User: The target is the ferrous iron transporter FeoA-like domain-containing protein from Acidihalobacter.

Target sequence: MPERQMAAFPLALAAPGERVRIVALTGGPGMAKRLDAMGLHPGCEFDVLQTEGASGMLIRMASTRLAVGTGMLHRIRVCKL

Starting antibody Fv, numbered sequentially along each chain: VH: EVQLVESGGGLVQPGGSLRLSCAASGFTISSYNIHWVRQAPGKGLEWVGLIKLNFGKTIYDPKFQDRATISADNSKNTAYLQMNSLRAEDTAVYYCARLERVYLAYWGQGTLVTVSS VL: DIQMTQSPSSLSASVGDRVTITCRASRDILGSLNWYQQKPGKAPKVLIYYASYLSEGVPSRFSGSGSGTDYTLTISSLQPEDFATYYCLQGYSDPPTFGQGTKVEIK

Co-folded model of the target and the binder:
């Protein structure tokens, strides 16, 4: 149960200025493939730059800025570093 | 302290127009999403639309798409809701609210719009 | 648009009762559901966000649960100050949509 892992939470809940690591993906194989094509898989670390609530987020991964959309925000679980 | 204050409500005749203001203090409006929500007397909450100032985008419920315009003036730290072609069913208290992550955390006290027929 | 069906429309309960309110979404919203409390003449106040996270300052008698399309707000021991109308709001897909509300009356 997501709420039973005190350190992990949905990416949608991350705030600007936080650095996070992906701990799990909860979407189906198609979502996981789309995320992997963007370089997003368990173990990846990035900074949260901006958020538009549950509908979008701008992140920085190394020197690259990346937009993460609605479906992805709810299916990526992260922990705060 | 974070505050939102709506104004510009009042009595309007059917077919008329009105511009509501949402004045912000304690924060810079251009960094946030501002939502408009209304509530007819004795009825439930109804989402109207939003402006994402940090992304320069507006989104509306389809029932208001053709007669509502949400805008902002950053120099006045104020968001606006323009409503045209008003009808009796538009009678409601209109709230503005600031999104915090995934929820509407800060709300104004509302401004009453009465459309008399 | 995603329709939110909230039930019941109203209820009467005694102080100390356990109260449950449900919201059903017309499709999966992946936990992107918030619960608001509104007292007469006041703006709404968030109680629970993202299905089960308790907002700061909200008493622990309030809790939220659910996933997929079905979500529940629970008040474990109703207090006189809990007389209010409760709304769910989905934030998964634009436009965000409210449930129709549940009025809780204290006997």
């Amino acid at each position: 149960m997501p709420e039973r892992q005190m350190a992990a939470f949905p990416l949608a809940l991350a705030a600007p200025g936080e650095r996070v690591r992906i701990v799990a993906l909860t979407g189906g194989p198609g979502m996981a493939k789309r995320l992997d094509a963007m370089g997003l898989h368990p173990g990846c670390e990035f900074d949260v730059l901006q958020t538009e609530g549950a509908s979008g987020m701008l992140i920085r991964m190394a020197s690259t800025r990346l937009a993460v959309g609605t479906g992805m925000l709810h299916r990526i679980r992260v922990c705060k570093l | 302290e974070v505050q939102l204050v709506e104004s510009g409500g009042g009595l309007v005749q059917p077919g008329g127009s009105l511009r509501l203001s949402c004045a912000a203090s304690g924060f810079t409006i251009s960094s946030y999403n501002i939502h408009w929500v209304r509530q007819a007397p004795g009825k439930g909450l109804e989402w109207v639309g939003l402006i994402k100032l940090n992304f320069g985008k507006t989104i509306y419920d389809p029932k208001f798409q053709d007669r509502a315009t949400i805008s902002a003036d950053n120099s006045k730290n104020t968001a606006y809701l323009q409503m045209n072609s008003l009808r009796a069913e538009d009678t409601a208290v209109y709230y503005c609210a600031r999104l915090e992550r995934v929820y509407l955390a800060y709300w104004g006290q509302g401004t009453l719009v009465t459309v008399s027929s | 648009d995603i329709q939110m069906t909230q039930s019941p429309s109203s209820l009467s309960a005694s102080v100390g009762d356990r109260v449950t309110i449900t919201c059903r979404a017309s499709r999966d919203i992946l936990g992107s559901l918030n619960w608001y409390q509104q007292k007469p003449g006041k703006a709404p106040k968030v109680l629970i966000y993202y299905a089960s996270y308790l907002s700061e300052g909200v008493p622990s008698r309030f809790s939220g649960s659910g996933s997929g399309t079905d979500y529940t707000l629970t008040i474990s021991s109703l207090q006189p100050e809990d007389f209010a109308t409760y709304y769910c709001l989905q934030g998964y897909s634009d436009p965000p949509t409210f449930g129709q509300g549940t009025k809780v009356e204290i006997k």

Expert: All structures and binding outcomes here are computed, and none is measured.

User: What happens in round one, with VH p.Asn54Arg / VL p.Tyr92Phe?

Expert: It is a large predicted loss against the starting design, our baseline. VH Asn54 in CDR-H2 only grazes target Thr51, while VL Tyr92 in CDR-L3 rests on target Thr70 and His74. The variant has no reliable pose, so neither the long, charged arginine nor the missing hydroxyl can be singled out.

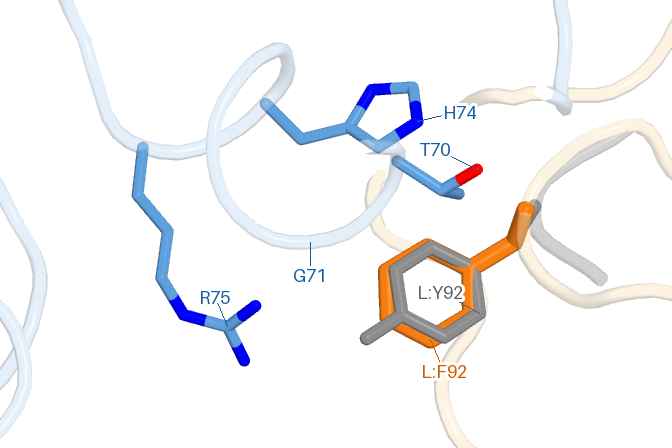
VL p.Tyr92Phe near target Thr70 and His74, with the old side chain gray, the new one orange and target residues blue. These views use one predicted model apiece and draw its polar contacts as dashes; only those that persist from model to model count as bonds in the text.

User: And VL p.Leu30Phe/p.Tyr92Phe?

Expert: This ranks worse. VL Leu30 in CDR-L1 and Tyr92 both lean on target His74. Two phenylalanines could plausibly flank that ring, but their placement is uncertain and the loss remains unexplained.

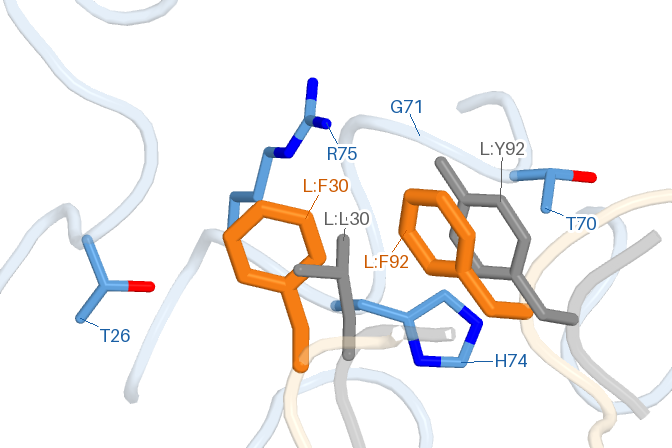
VL p.Leu30Phe/p.Tyr92Phe near target Thr70 and His74.

User: What about VH p.Phe55Lys/p.Leu99Asp?

Expert: The predicted effect is strongly negative. VH Phe55 lies against target Glu52, and VH Leu99 in CDR-H3 brushes Glu52 and Gly53. No dependable pose emerges. Lysine could complement the glutamate, but aspartate may repel it, and both swaps remove hydrophobic surface.

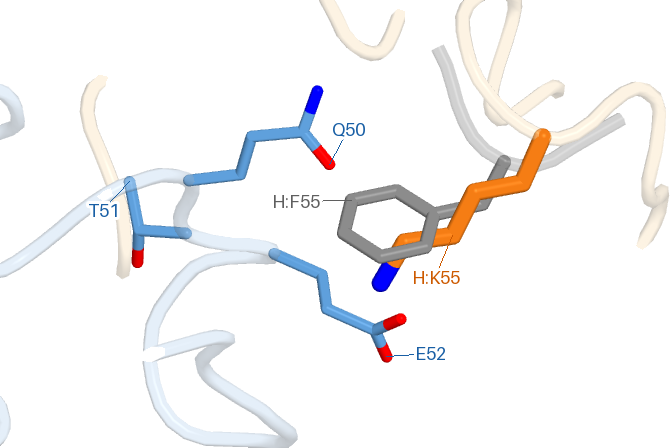
VH p.Phe55Lys laid onto the earlier pose, near target Glu52.

User: How does VH p.Phe55Tyr / VL p.Tyr53His fare?

Expert: It ranks far worse, with no clear pose. VH Phe55, against target Glu52, acquires a hydroxyl. VL Tyr53 in CDR-L2 becomes a smaller, more polar ring, perhaps a poorer cover for hydrophobic target Leu13.

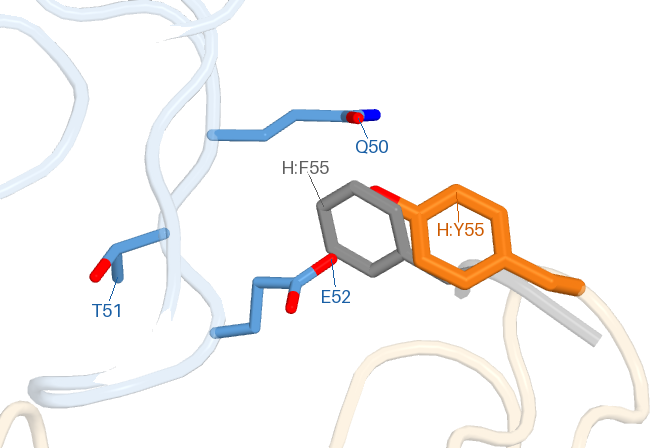
VH p.Phe55Tyr laid onto the earlier pose, near target Thr51 and Glu52.

User: What does VL p.Leu30Glu/p.Tyr92Val do?

Expert: The pair is predicted to destabilize the complex greatly. Both residues around target His74 change, one becoming charged and the other losing its ring. That may strip packing from the target helix, though no trustworthy pose confirms it.

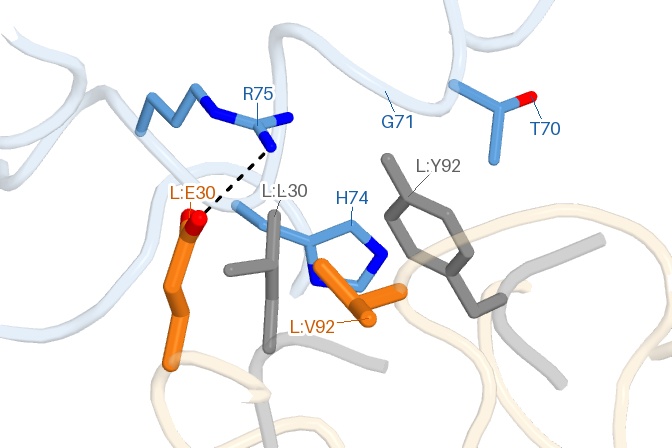
VL p.Leu30Glu/p.Tyr92Val near target Thr70 and His74.

User: And VH p.Asn54Thr / VL p.Asp94Gln?

Expert: A large predicted loss follows. VH Asn54 only skims target Thr51, as VL Asp94 does target Ser55. Such faint contacts don't explain the result, and the variant's pose is unresolved.

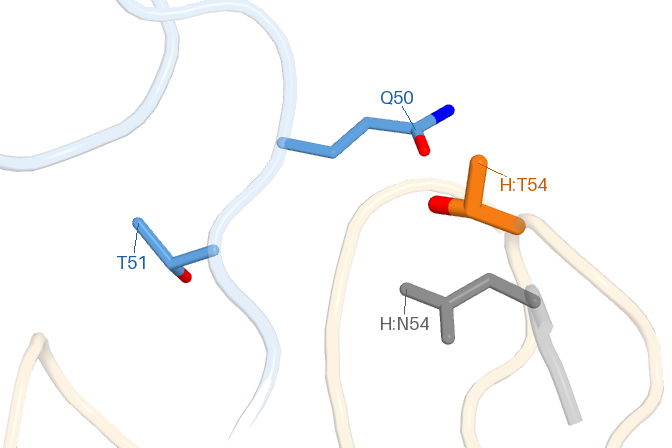
VH p.Asn54Thr near target Gln50 and Thr51.

User: What comes of VH p.Ile29Phe/p.Lys52Phe?

Expert: The design ranks far worse and lacks a reliable pose. VH Ile29 in CDR-H1 has no consistent target contact, but VH Lys52 forms a salt bridge with target Glu52 and a hydrogen bond to target Ser55. Phenylalanine can supply neither, a plausible cause.

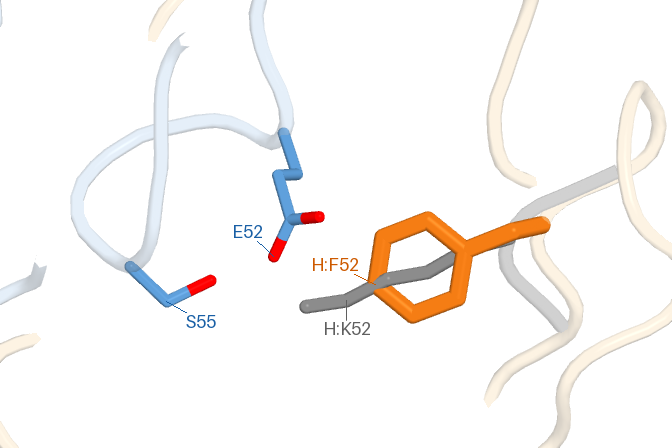
VH p.Lys52Phe laid onto the earlier pose, near target Glu52 and Ser55.

User: What about VL p.Leu30Phe/p.Ser32Tyr?

Expert: This is a large predicted gain and becomes the baseline. VL Phe30 keeps leucine's contact with target His74. Where VL Ser32 hardly reached target Ala54 and His74, tyrosine packs against target Ala12, Thr70 and His74 and hydrogen-bonds to the backbone of the latter two. Its ring and hydroxyl seem to fill unused space, though neither swap is tested alone.

Elsewhere, VH Leu53 meets target Gln50, VH Leu99 meets target Glu52, and the VL Tyr92 backbone bonds to target Thr70. VH Phe55 leaves target Glu52, and VL Tyr50 leaves target His74.

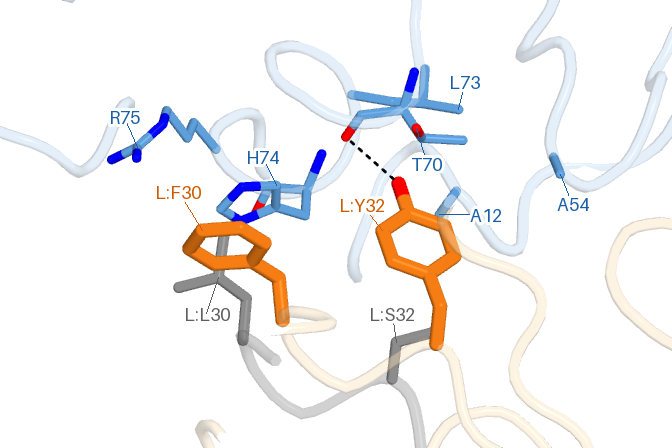
VL p.Leu30Phe/p.Ser32Tyr near target Ala12, Thr70 and His74.

User: From there, what does VL p.Tyr50Lys/p.Tyr92Met do?

Expert: Its predicted effect is negative, and the pose changes. VL Tyr50 covers target Pro10, Ala12 and Leu13, whereas lysine finds no lasting contact. VL Met92 abandons target Thr70 and Gly71 for Phe9 and Leu13, with a backbone hydrogen bond to target Lys80. The two rings may help hold the baseline orientation.

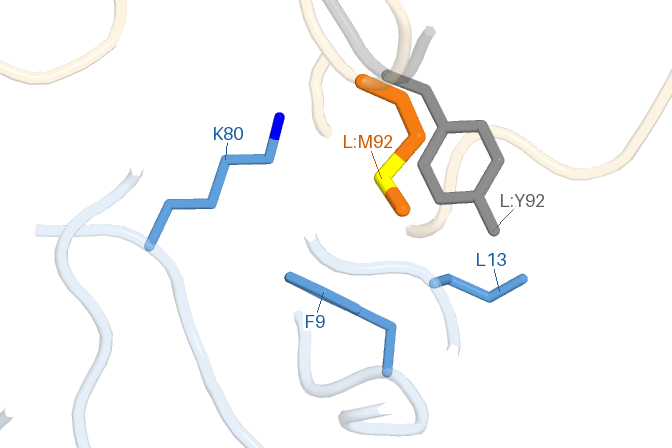
VL p.Tyr92Met near target Phe9, Leu13 and Lys80, with the old binder laid onto the new pose.

User: And VL p.Tyr49Ser/p.Tyr92Phe?

Expert: That ranks far worse. VL Phe92 keeps tyrosine's contacts with target Thr70 and Gly71. However, serine at VL framework position 49 scarcely reaches target Leu13, which tyrosine covered, and VH Val102 loses that leucine too. Uncovering it likely costs more than new VH contacts with target Gln50 and Thr51 return.

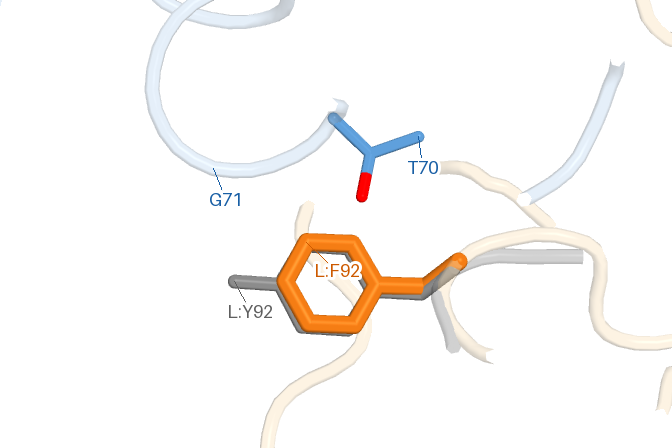
VL p.Tyr92Phe near target Thr70 and Gly71.

User: How about VH p.Lys52Arg/p.Leu53Asn?

Expert: The ranking is essentially unchanged, so the baseline stays. VH Arg52 preserves the salt bridge to target Glu52 but drops the hydrogen bond to target Ser55. VH Asn53 replaces packing against target Gln50 with a hydrogen bond. Either positive side chain appears acceptable, although the swaps could offset each other.

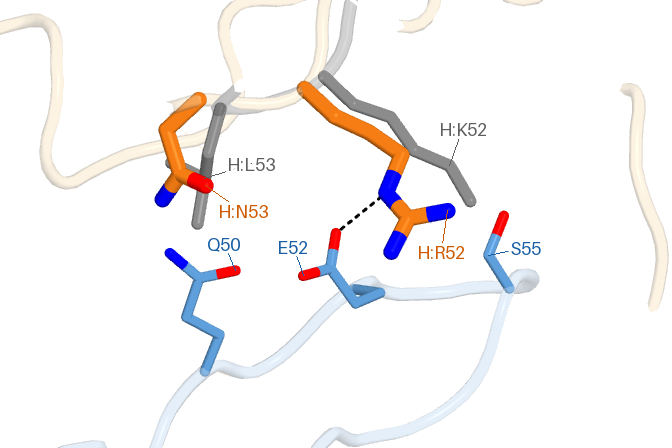
VH p.Lys52Arg/p.Leu53Asn near target Gln50, Glu52 and Ser55.

User: What happens with VH p.Lys52Asn / VL p.Tyr32Ser?

Expert: The predicted loss is large, and the pose becomes uncertain. VH Asn52 has no charge to pair with target Glu52, and VL Ser32 lacks tyrosine's reach toward target Ala12, Thr70 and His74. Either could be responsible.

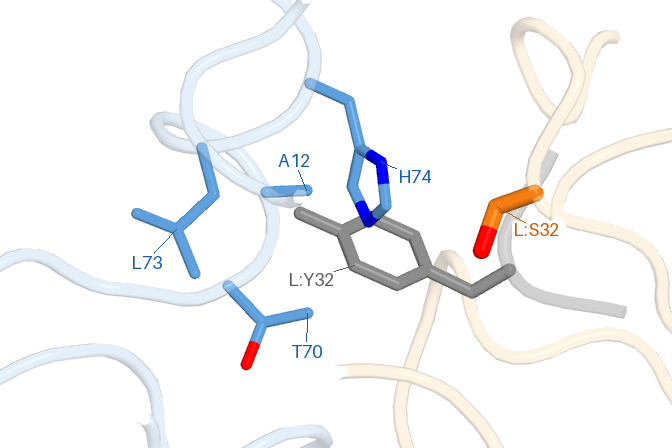
VL p.Tyr32Ser near target Ala12, Thr70 and His74.

User: And VH p.Leu53Tyr / VL p.Tyr32Leu?

Expert: These swaps are predicted to destabilize the complex severely, leaving no credible pose. VL Leu32 is hydrophobic but cannot make tyrosine's hydrogen bonds to the target helix. The bulkier VH Tyr53 might also crowd target Gln50.

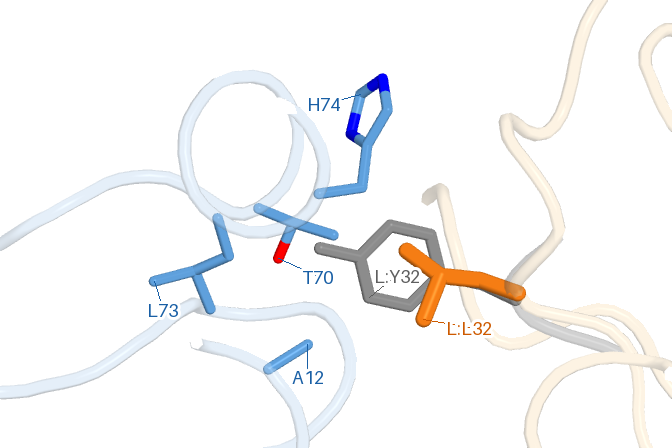
VL p.Tyr32Leu near target Ala12, Thr70 and His74.

User: What about VH p.Leu99His/p.Arg101His?

Expert: This ranks far worse. VH His99 trades packing on target Glu52 and Gly53 for packing on Thr51 and Glu52, plus hydrogen bonds to Thr51. VH His101 retains arginine's contacts with target Leu13, Ala14 and Ala15, including the bond to the Leu13 backbone. VH Val102 loses target Leu13 and VH Leu53 loses target Gln50, but with other contacts forming, the size of the drop is hard to explain.

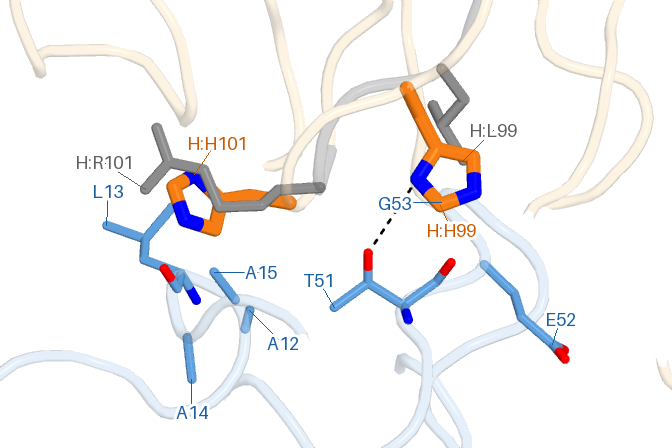
VH p.Leu99His/p.Arg101His near target Leu13, Thr51 and Glu52.

User: And VH p.Arg101His / VL p.Tyr32Thr?

Expert: The predicted effect is sharply negative, with no settled pose. VH Arg101 lies along target Leu13 to Ala15, and histidine is shorter. VL Thr32 probably cannot span target Ala12, Thr70 and His74 as tyrosine does. Their shares of the loss are inseparable.

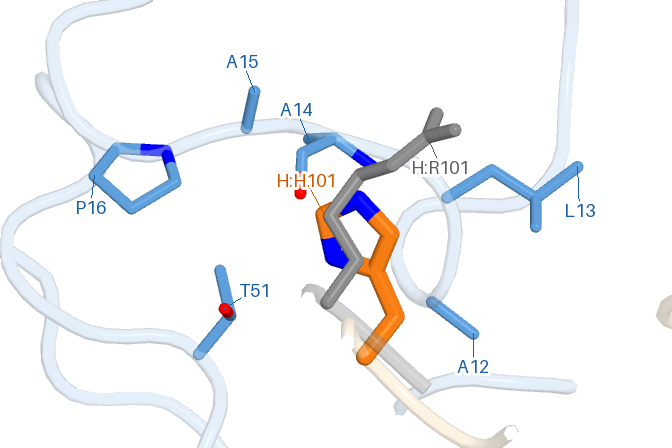
VH p.Arg101His near target Leu13, Ala14 and Ala15.

User: What does VL p.Phe30Ala/p.Asp94Thr do?

Expert: It gives a large predicted loss. VL Ala30 still touches target His74, with much less surface. In this baseline VL Asp94 packs against target Ala54 and hydrogen-bonds to Ser55, whereas threonine holds neither. VH Lys52 also loses its bond to target Ser55. Thinner contact at both sites may outweigh the new contacts elsewhere.

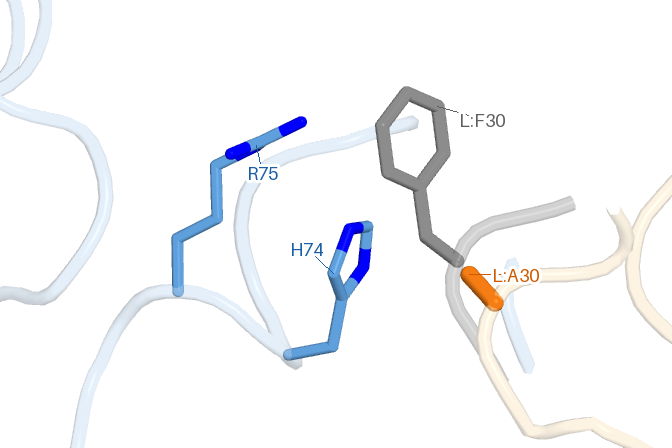
VL p.Phe30Ala near target His74 and Arg75.

User: How does VL p.Tyr92Phe/p.Asp94Asn fare?

Expert: It is predicted to stabilize the complex and becomes the baseline. VL Phe92 keeps the contacts with target Thr70 and Gly71, and VL Asn94 those with target Ala54 and Ser55. VH Arg101 adds a backbone-to-backbone hydrogen bond with target Gly53, while VH Lys52 loses its bond to target Ser55 and VL Tyr32 its bond to target His74. Shedding a hydroxyl and a charge may make burial easier, but the contacts don't settle the cause.

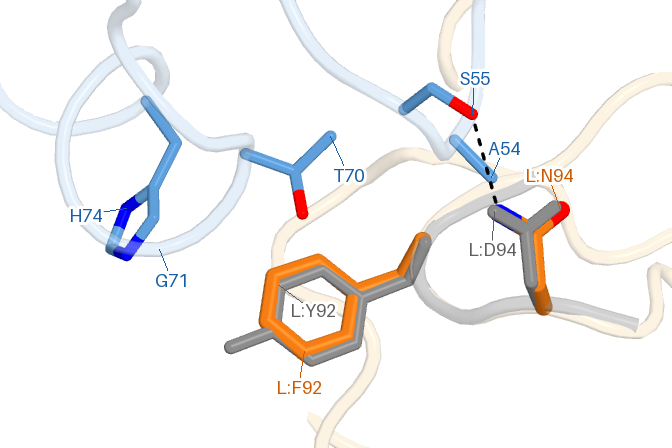
VL p.Tyr92Phe/p.Asp94Asn near target Ala54, Ser55, Thr70 and Gly71.

User: And VL p.Tyr53Phe/p.Phe92Asn?

Expert: The pair ranks far worse. VL Phe53 still covers target Leu13, but VL Asn92 gives up target Thr70 and Gly71 and only grazes Ala54. VL Tyr32 also stops packing against target Thr70. Losing the ring at VL 92 is the likelier cause.

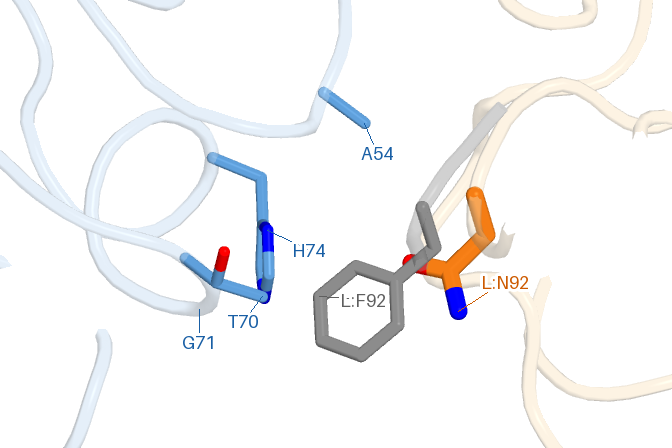
VL p.Phe92Asn near target Ala54, Thr70 and Gly71.

User: Which design is best overall, and what does this target want?

Expert: The best carries VL p.Leu30Phe/p.Ser32Tyr/p.Tyr92Phe/p.Asp94Asn with VH unchanged. It ranks far better than the start, and its predicted interface is confident.

Its sequence: VH: EVQLVESGGGLVQPGGSLRLSCAASGFTISSYNIHWVRQAPGKGLEWVGLIKLNFGKTIYDPKFQDRATISADNSKNTAYLQMNSLRAEDTAVYYCARLERVYLAYWGQGTLVTVSS VL: DIQMTQSPSSLSASVGDRVTITCRASRDIFGYLNWYQQKPGKAPKVLIYYASYLSEGVPSRFSGSGSGTDYTLTISSLQPEDFATYYCLQGFSNPPTFGQGTKVEIK

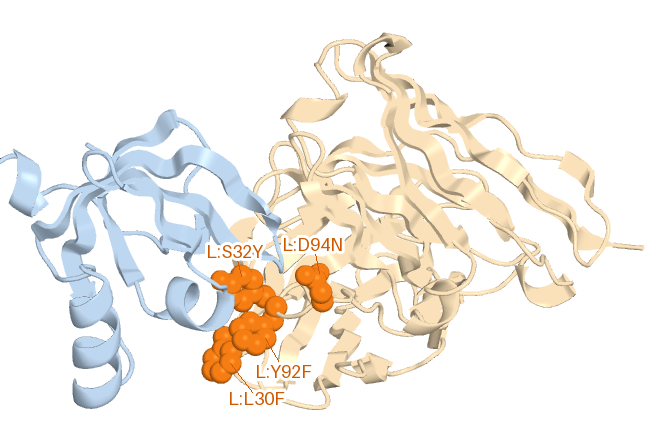
The final complex, with the target pale blue, the binder pale orange and side chains that differ from the start as orange spheres.

The predictions favor aromatic side chains against the target helix bearing Thr70, Gly71 and His74: phenylalanine at VL 30, a ring at VL 92, and tyrosine at VL 32, which both packs and hydrogen-bonds. They also favor broad cover around target Leu13, supplied by VL Tyr49, Tyr50 and Tyr53 with VH Arg101 and Val102.

Around target Glu52, they favor lysine or arginine at VH 52, with leucine at VH 99. Asparagine at VL 94 suits target Ala54 and Ser55, keeping a hydrogen bond without a charge.

Since the swaps come in pairs, these preferences are inferences. The predictions argue against replacing the interface rings with small or charged residues, removing the positive charge facing target Glu52, or putting an acid beside it.